User: The target is an RNA-binding protein from Chloroflexota: MTFQLTLHLKREHFEQIERGEKEFDFRLKTPYWQKHLINKEYKTIRLLCGYPKRGEKSREMLVRYRGWLPKIILHPHFGKKPVHVFAIRVHDRIQ
The starting nanobody, numbered sequentially along its chain: QVQLQESGGGLVQPGGSLRLSCAASGSSFKDSTMGWYRQAPGKQREQVATIFNETRTIYADSVKGRFTISRDNAKNTVYLQMNSLKPEDTAVYYCNADRFTKKGWFYDSWGQGTQVTVSS

Predicted starting complex, target first:
Amino acid sequence: MTFQLTLHLKREHFEQIERGEKEFDFRLKTPYWQKHLINKEYKTIRLLCGYPKRGEKSREMLVRYRGWLPKIILHPHFGKKPVHVFAIRVHDRIQ
Amino acid sequence: QVQLQESGGGLVQPGGSLRLSCAASGSSFKDSTMGWYRQAPGKQREQVATIFNETRTIYADSVKGRFTISRDNAKNTVYLQMNSLKPEDTAVYYCNADRFTKKGWFYDSWGQGTQVTVSS
């Protein structure tokens, strides 16, 4: 049983969350994310700035898992069609 | 960075109308996808209406035919015209701006919300 979801973030998004400036992290509604988010429960999210080495605590933070909401966005790399995403709540920091 | 401020909320009777406005400041309004979301007490925030960077729009089924999203790029403002309001439209309404960069960075901005109450 897995109680923790791990998300690797680009530095800018990690820093936005760290400053309390970003409420959601978005993941495309791919088979991978459907498998890991639909009907799944977690207690915490471990947020990582890129791929930190063991012991790089400044590139890691913990938030409480508060689920996700569905969202439709326009993504320029996917052309003219809107795409479905999971908007994962990431604002509820532990400590 | 886009900063968003909603206005136009208030108390209205069933069947009435309101127009919400969202003023955007900062960079790149015209390149942003603009949207309205709402959250009623005890419910999940839901996407109500979105206007993509041309005339393409989407609406929640519950508001189709009653709500219209529009934008004025000269004024950096997005609007939600809400007609035939019902008690179930009572919620805090949030403005959202999404911008995607060519390098693959995604930025989302949210307003603080404006309360809409539909009650006799």

Advisor: Every structure and outcome here is a computed prediction, not a laboratory measurement.

User: The first trial is T101N+W105Y+D108I. Binder W105 touches target K10 and E12, D108 pairs with target K22 and touches F26, and T101 has no steady partner. What happens to affinity?

Advisor: Predicted affinity holds steady, so the starting design remains the template. Y105 meets target Q16, while I108 meets F24 and K71, perhaps offsetting the lost salt bridge.

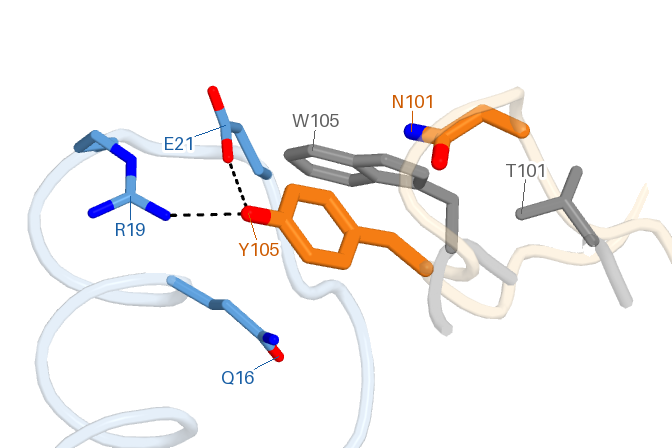
W105Y+T101N near target Q16, R19 and E21, with old side chains gray, new ones orange and target residues blue. In every panel, a dashed line is a polar contact in that particular model; the text follows the consensus of the predictions, so the two can differ.

User: Binder F52 rests on target L74 and P82; T101 and G104 lack steady partners. How does F52L+T101E+G104P change affinity?

Advisor: Probably leaves it unchanged. L52 moves to target H75 and P76, and binder T33 and T50 take over L74, which may compensate.

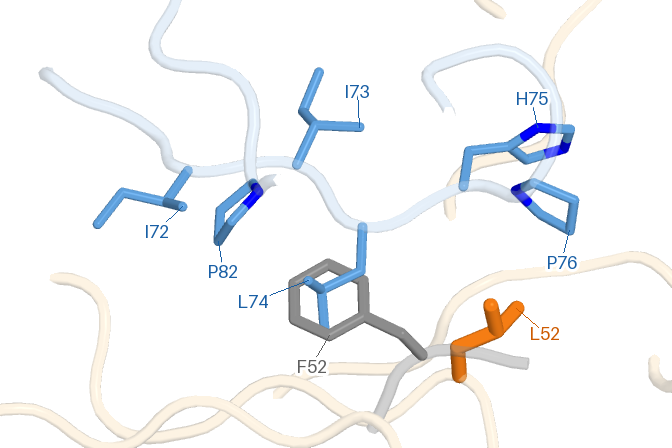
F52L near target L74, H75, P76 and P82.

User: Binder R56 hydrogen-bonds to target K80's backbone and touches P82; D98 pairs with target K71. Should I worry about R56Y+D98N?

Advisor: Yes, binding is predicted to worsen, and no reliable arrangement emerges. Asparagine lacks the charge that complements K71, though either replacement could be responsible.

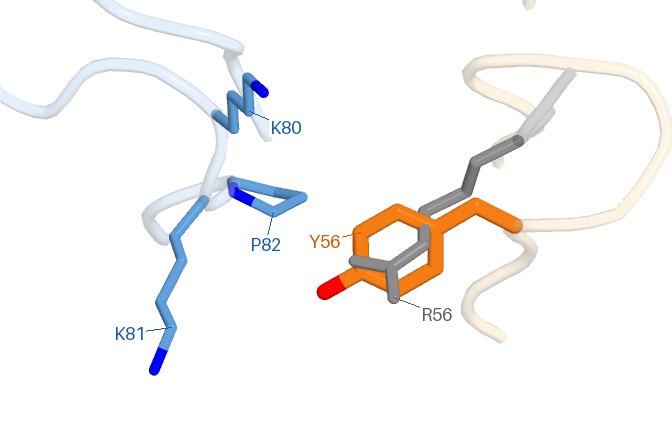
R56Y near target K80, K81 and P82.

User: How does F52Y+G104R stack up, altering the ring on target L74 and P82 and an uninvolved glycine?

Advisor: Behind the template in predicted binding, with no dependable placement. A hydroxyl may suit that nonpolar patch poorly, or arginine may restrict the loop.

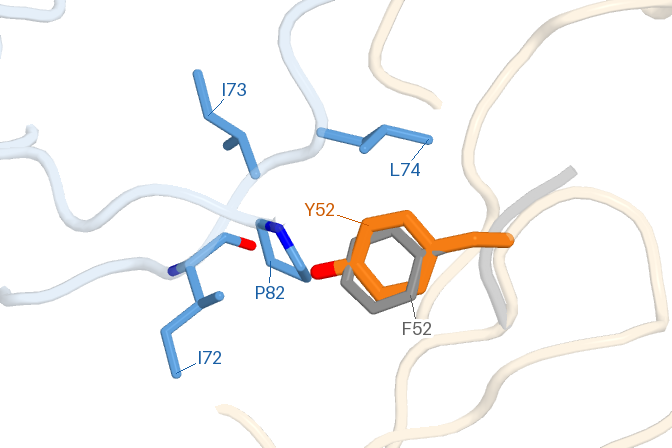
F52Y near target I72, L74 and P82.

User: Binder W105 touches target K10 and E12; F106 touches F26 and I73, its backbone bonding to H13. Does W105I+F106L help or harm?

Advisor: Helps, by prediction, and this becomes the template. The binder repositions, putting I105 against target Q16, E21 and K22, and L106 against F24, F26 and K71. Smaller nonpolar side chains may let the loop fit better.

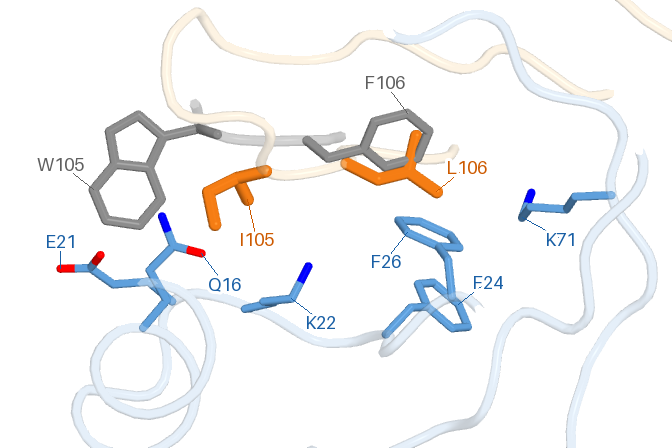
F106L+W105I near target Q16, K22, F24, F26 and K71.

User: What is expected of F52Y+R56Y+D98S? The old residues engage target L74 and P82, K80 and P82, and K71, respectively.

Advisor: Greatly diminished binding is expected, without a credible docked structure. Losing the K71 salt bridge is plausible as a cause, but both tyrosines also appeared in earlier setbacks.

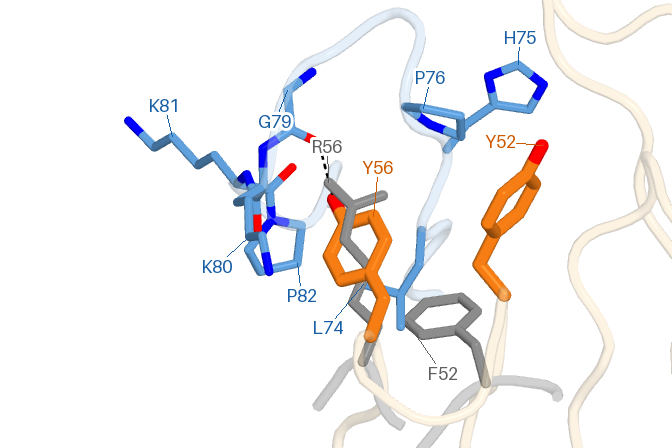
R56Y+F52Y near target L74, K80 and P82.

User: Binder F100 lies on target F26, I73 and H75; D108 now pairs with K71 and touches F24, near E23. What does F100W+D108T do to affinity?

Advisor: Lowers it, in the prediction. The binder shifts, W100 trades target F26 for P76, and T108 only grazes F26. The missing charge may matter.

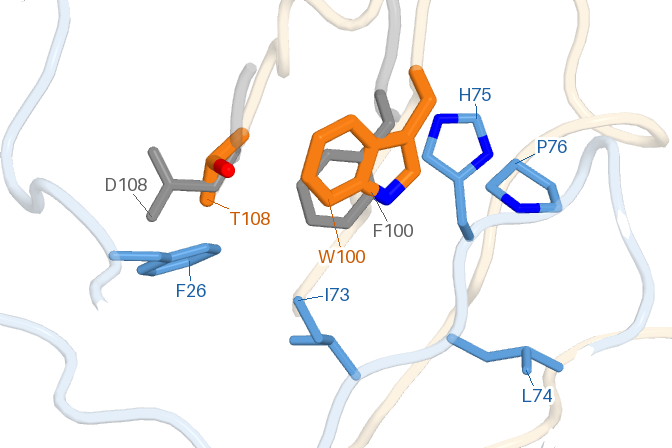
F100W+D108T near target F26, I73, H75 and P76.

User: How does R56A+I58M+F100N change affinity? Binder R56 holds target K80 and P82, I58 touches I72 and P82, and F100 covers F26, I73 and H75.

Advisor: Probably lowers it. A56 loses contact and M58 scarcely reaches target I72. N100 hydrogen-bonds to H75 and L74's backbone, apparently too little to repay the lost nonpolar packing.

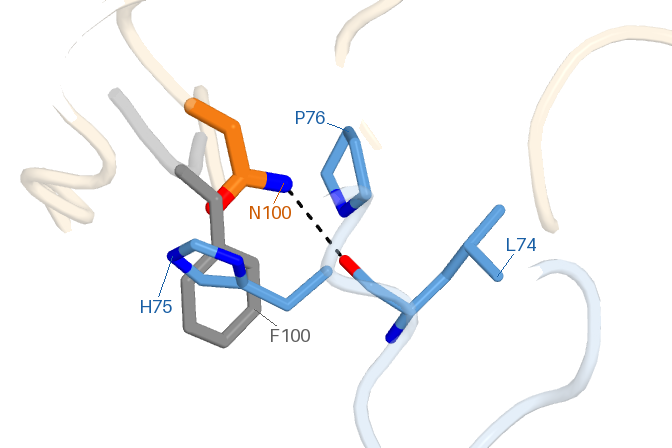
F100N near target L74, H75 and P76.

User: Binder N96 brushes target K71, which pairs with both D98 and D108. Could N96S+D98F+D108P wreck binding?

Advisor: Yes, binding is predicted to worsen sharply, with no convincing placement. The lysine loses both acidic partners, and proline may distort the loop.

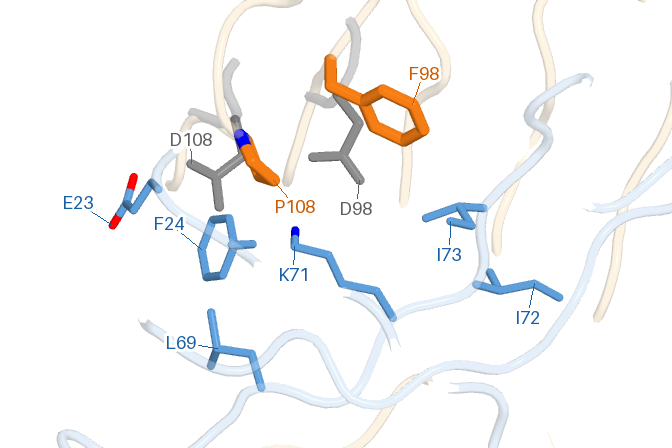
D108P+D98F near target E23, F24 and K71.

User: How does D98E+D108E compare, lengthening those same partners of target K71?

Advisor: Roughly level in predicted binding, so the template stays. The binder shifts; E98 keeps its salt bridge, while E108 only skims target E21 through F24. The charge at 98 may suffice here.

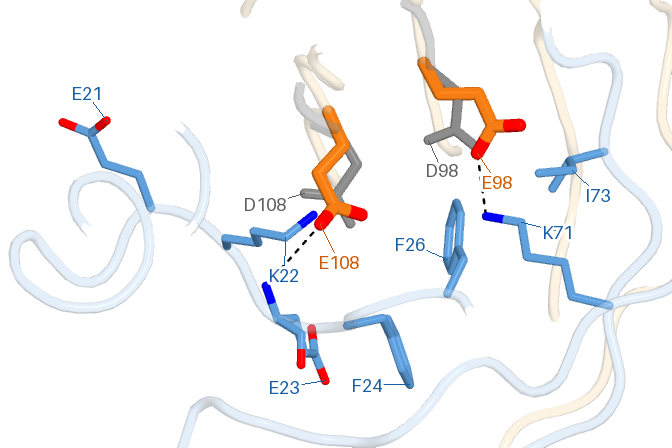
D108E+D98E near target E23, F24 and K71.

User: Binder R56 engages target K80 and P82, K103's backbone bonds to Q16, and I105 touches Q16, E21 and K22. Does R56K+K103T+I105K help or harm?

Advisor: Harms greatly, by prediction, leaving no trustworthy arrangement. K105 would bring positive charge near target K22, one possible cause among these replacements.

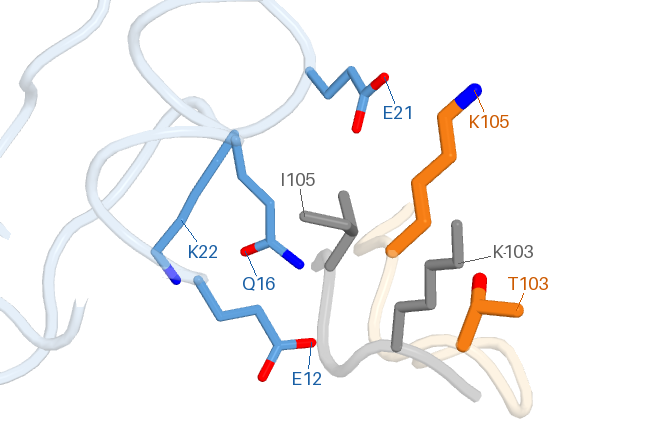
I105K+K103T near target Q16, E21 and K22.

User: What is the expected effect of N53T+K103S? Binder N53 has no steady partner, and K103's backbone bonds to target Q16.

Advisor: Binding is expected to fall steeply. The binder shifts, S103 just brushes target K10, and binder F100 leaves F26. T53 still has no partner, so the contacts hardly explain so large a drop.

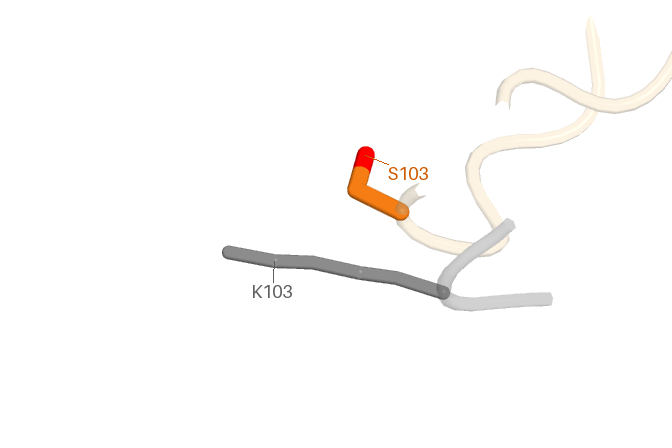
K103S, with no target residue close enough to draw.

User: What does F52W+F100Q+I105V do to affinity? Binder F52 touches target L74 and P82; F100 covers F26, I73 and H75; I105 meets Q16, E21 and K22.

Advisor: Lowers predicted affinity. W52 moves to target H75 and P76, Q100 to H75, H77 and F78, and V105 to E12. Abandoning the nonpolar F26 and I73 surface may be costly.

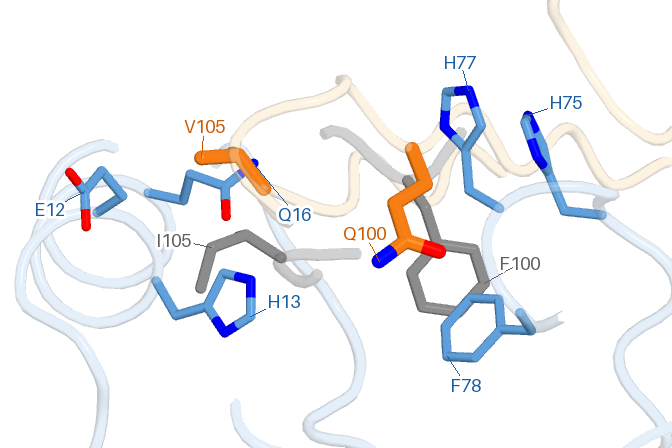
F100Q+I105V near target E12, H75, H77 and F78.

User: How does R56L+F100W+K103S change affinity? Binder R56 contacts target K80 and P82, F100 covers F26, I73 and H75, and K103 bonds to Q16.

Advisor: Probably raises it, making this the template. L56 keeps target P82, W100 keeps the same partners, and S103 preserves the backbone bond. A broader ring and less positive charge near target K80 may help. No replacement earns sole credit, and F100W and K103S each fared poorly in other company.

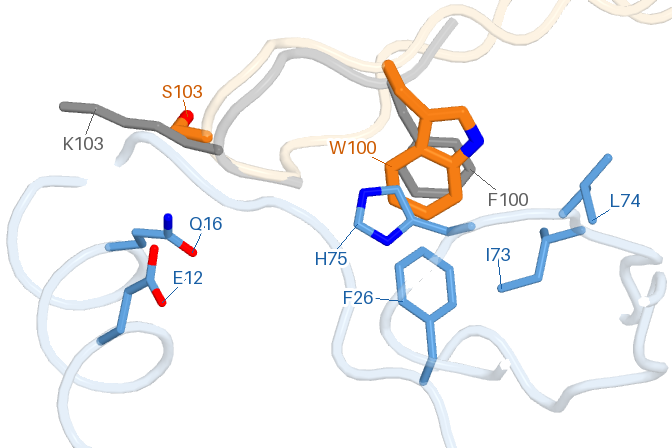
F100W+K103S near target Q16, F26, I73 and H75.

User: Binder W100 covers target F26, I73 and H75, and L106 touches F26 and K71. Is W100F+L106M cause for worry?

Advisor: Yes, binding is predicted to worsen. Both keep their partners and M106 adds target F24, but binder Y37's hydrogen bond and T50's contact with target I72 disappear. The smaller ring or more flexible methionine may fit less snugly.

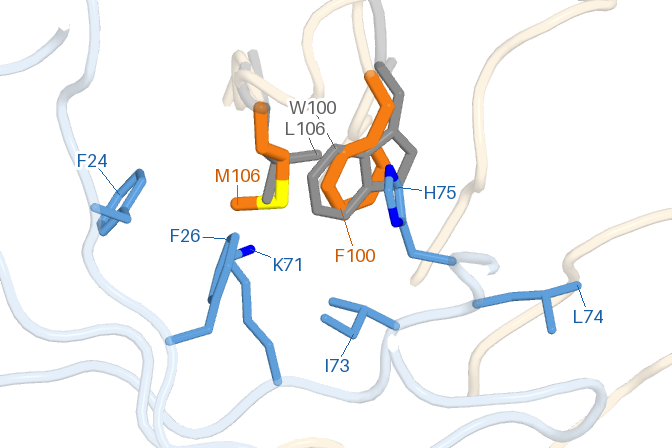
W100F+L106M near target F24, F26, K71 and I73.

User: How does D98Y+L106M+D108S stack up? All three old residues contact target K71, with L106 also on F26 and D108 on F24.

Advisor: Far behind in predicted binding. The binder shifts: Y98 reaches target I73 and L74, M106 meets H13, Q16 and F26, and S108 disengages. Losing both salt bridges probably outweighs the new contacts.

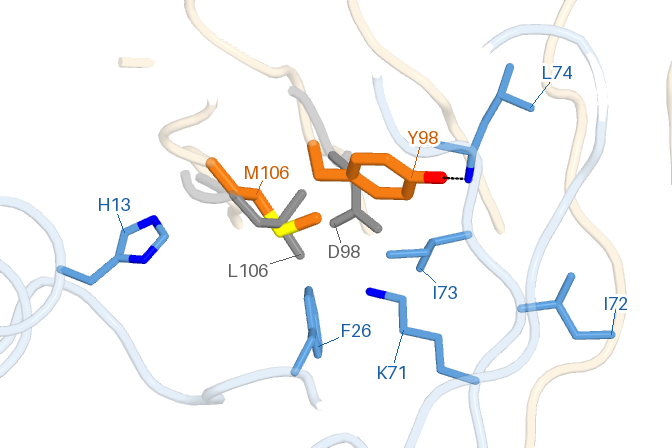
L106M+D98Y near target H13, F26, K71 and I73.

User: Does W100F+L106M+D108S help or harm? Binder W100 covers target F26, I73 and H75, L106 touches F26 and K71, and D108 meets K71 and F24.

Advisor: Harms, by prediction. F100 keeps its partners, while M106 and S108 touch target F24 but leave K71. W100F+L106M already fell behind, so D108S need not be the cause.

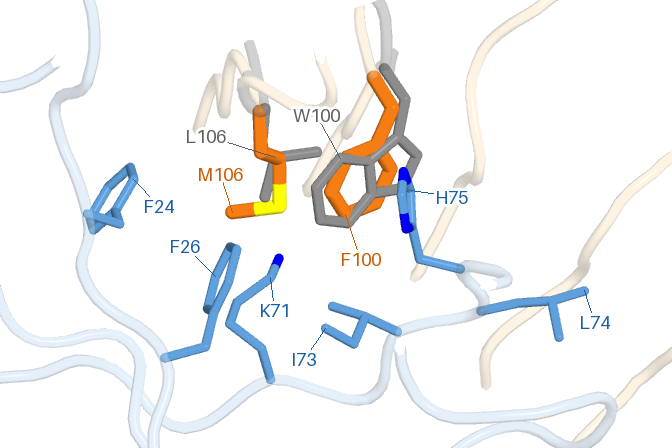
W100F+L106M near target F24, F26, I73 and H75.

User: Binder F52 now spans target I72, I73, L74 and P82, and I58 touches I72 and P82. What is expected of F52M+I58L?

Advisor: Much weaker binding is expected. L58 keeps its partners, but M52 reaches only target L74 and P76, and binder W100 slips off F26. The flat ring may help hold this template in position.

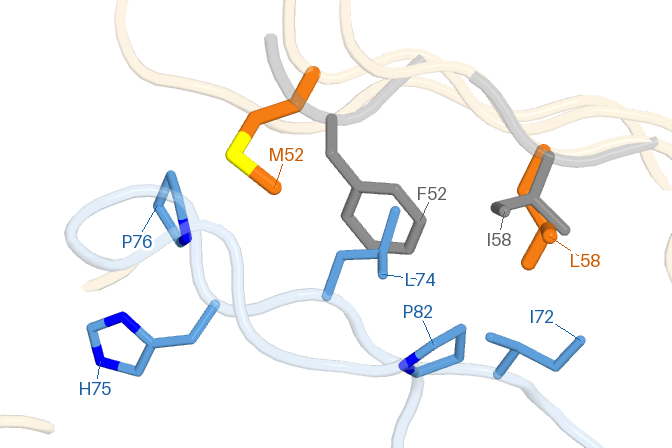
F52M+I58L near target I72, L74, P76 and P82.

User: Binder T50 touches target I72, F52 spans I72 through L74 and P82, and L106 meets F26 and K71. What does T50S+F52L+L106I do to affinity?

Advisor: Lowers it, as modelled. S50 and L52 both leave target I72, and I106 swings toward H13 and Q16 while keeping F26. Thinner packing around I72 may contribute, although F52L was tolerated in an earlier combination.

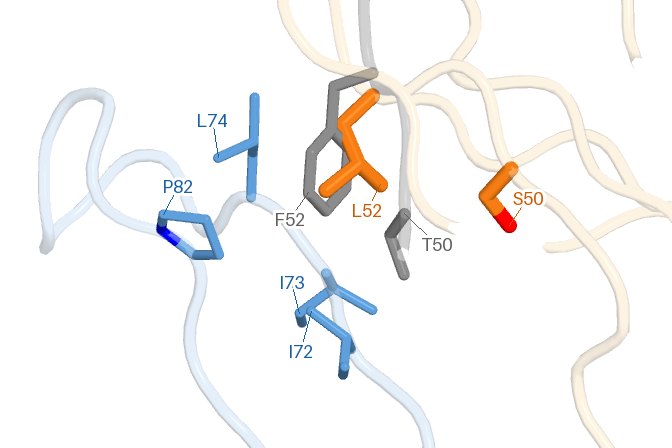
F52L+T50S near target I72, I73, L74 and P82.

User: Which design is best overall, and what does this target want?

Advisor: The best carries R56L+F100W+K103S+W105I+F106L. It is predicted to bind far better than the start, with moderate confidence in its interface: QVQLQESGGGLVQPGGSLRLSCAASGSSFKDSTMGWYRQAPGKQREQVATIFNETLTIYADSVKGRFTISRDNAKNTVYLQMNSLKPEDTAVYYCNADRWTKSGILYDSWGQGTQVTVSS

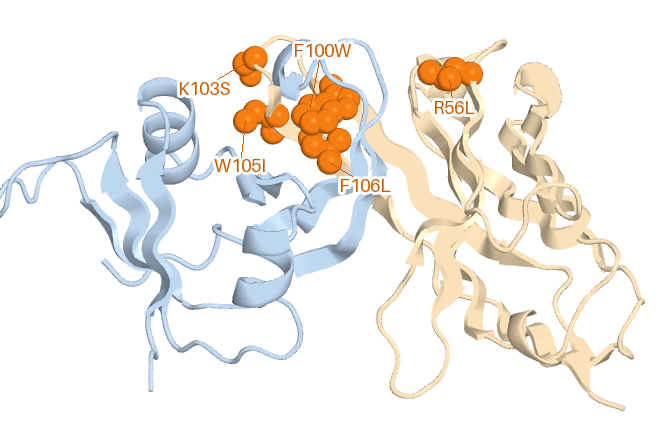
The final complex, with the target pale blue, the binder pale orange and changed side chains as orange spheres.

The predictions favor an acid at binder 98 facing target K71. Aspartate or glutamate serves, and every trial removing that charge fell behind. D108 adds another salt bridge but seems more negotiable.

They also favor nonpolar coverage: binder T50, F52, L56 and I58 over the patch formed by target I72, L74 and P82, and an aromatic ring at binder 100, tryptophan in the best design, on target F26, I73 and H75. Binder 105 and 106 do best as isoleucine and leucine, reaching target Q16, K22, F26 and K71.

Combinations with tyrosine or tryptophan at binder 52, polar amides at 100, lysine at 105 or methionine at 106 look worth avoiding. Because the replacements came in groups, these preferences remain inferences.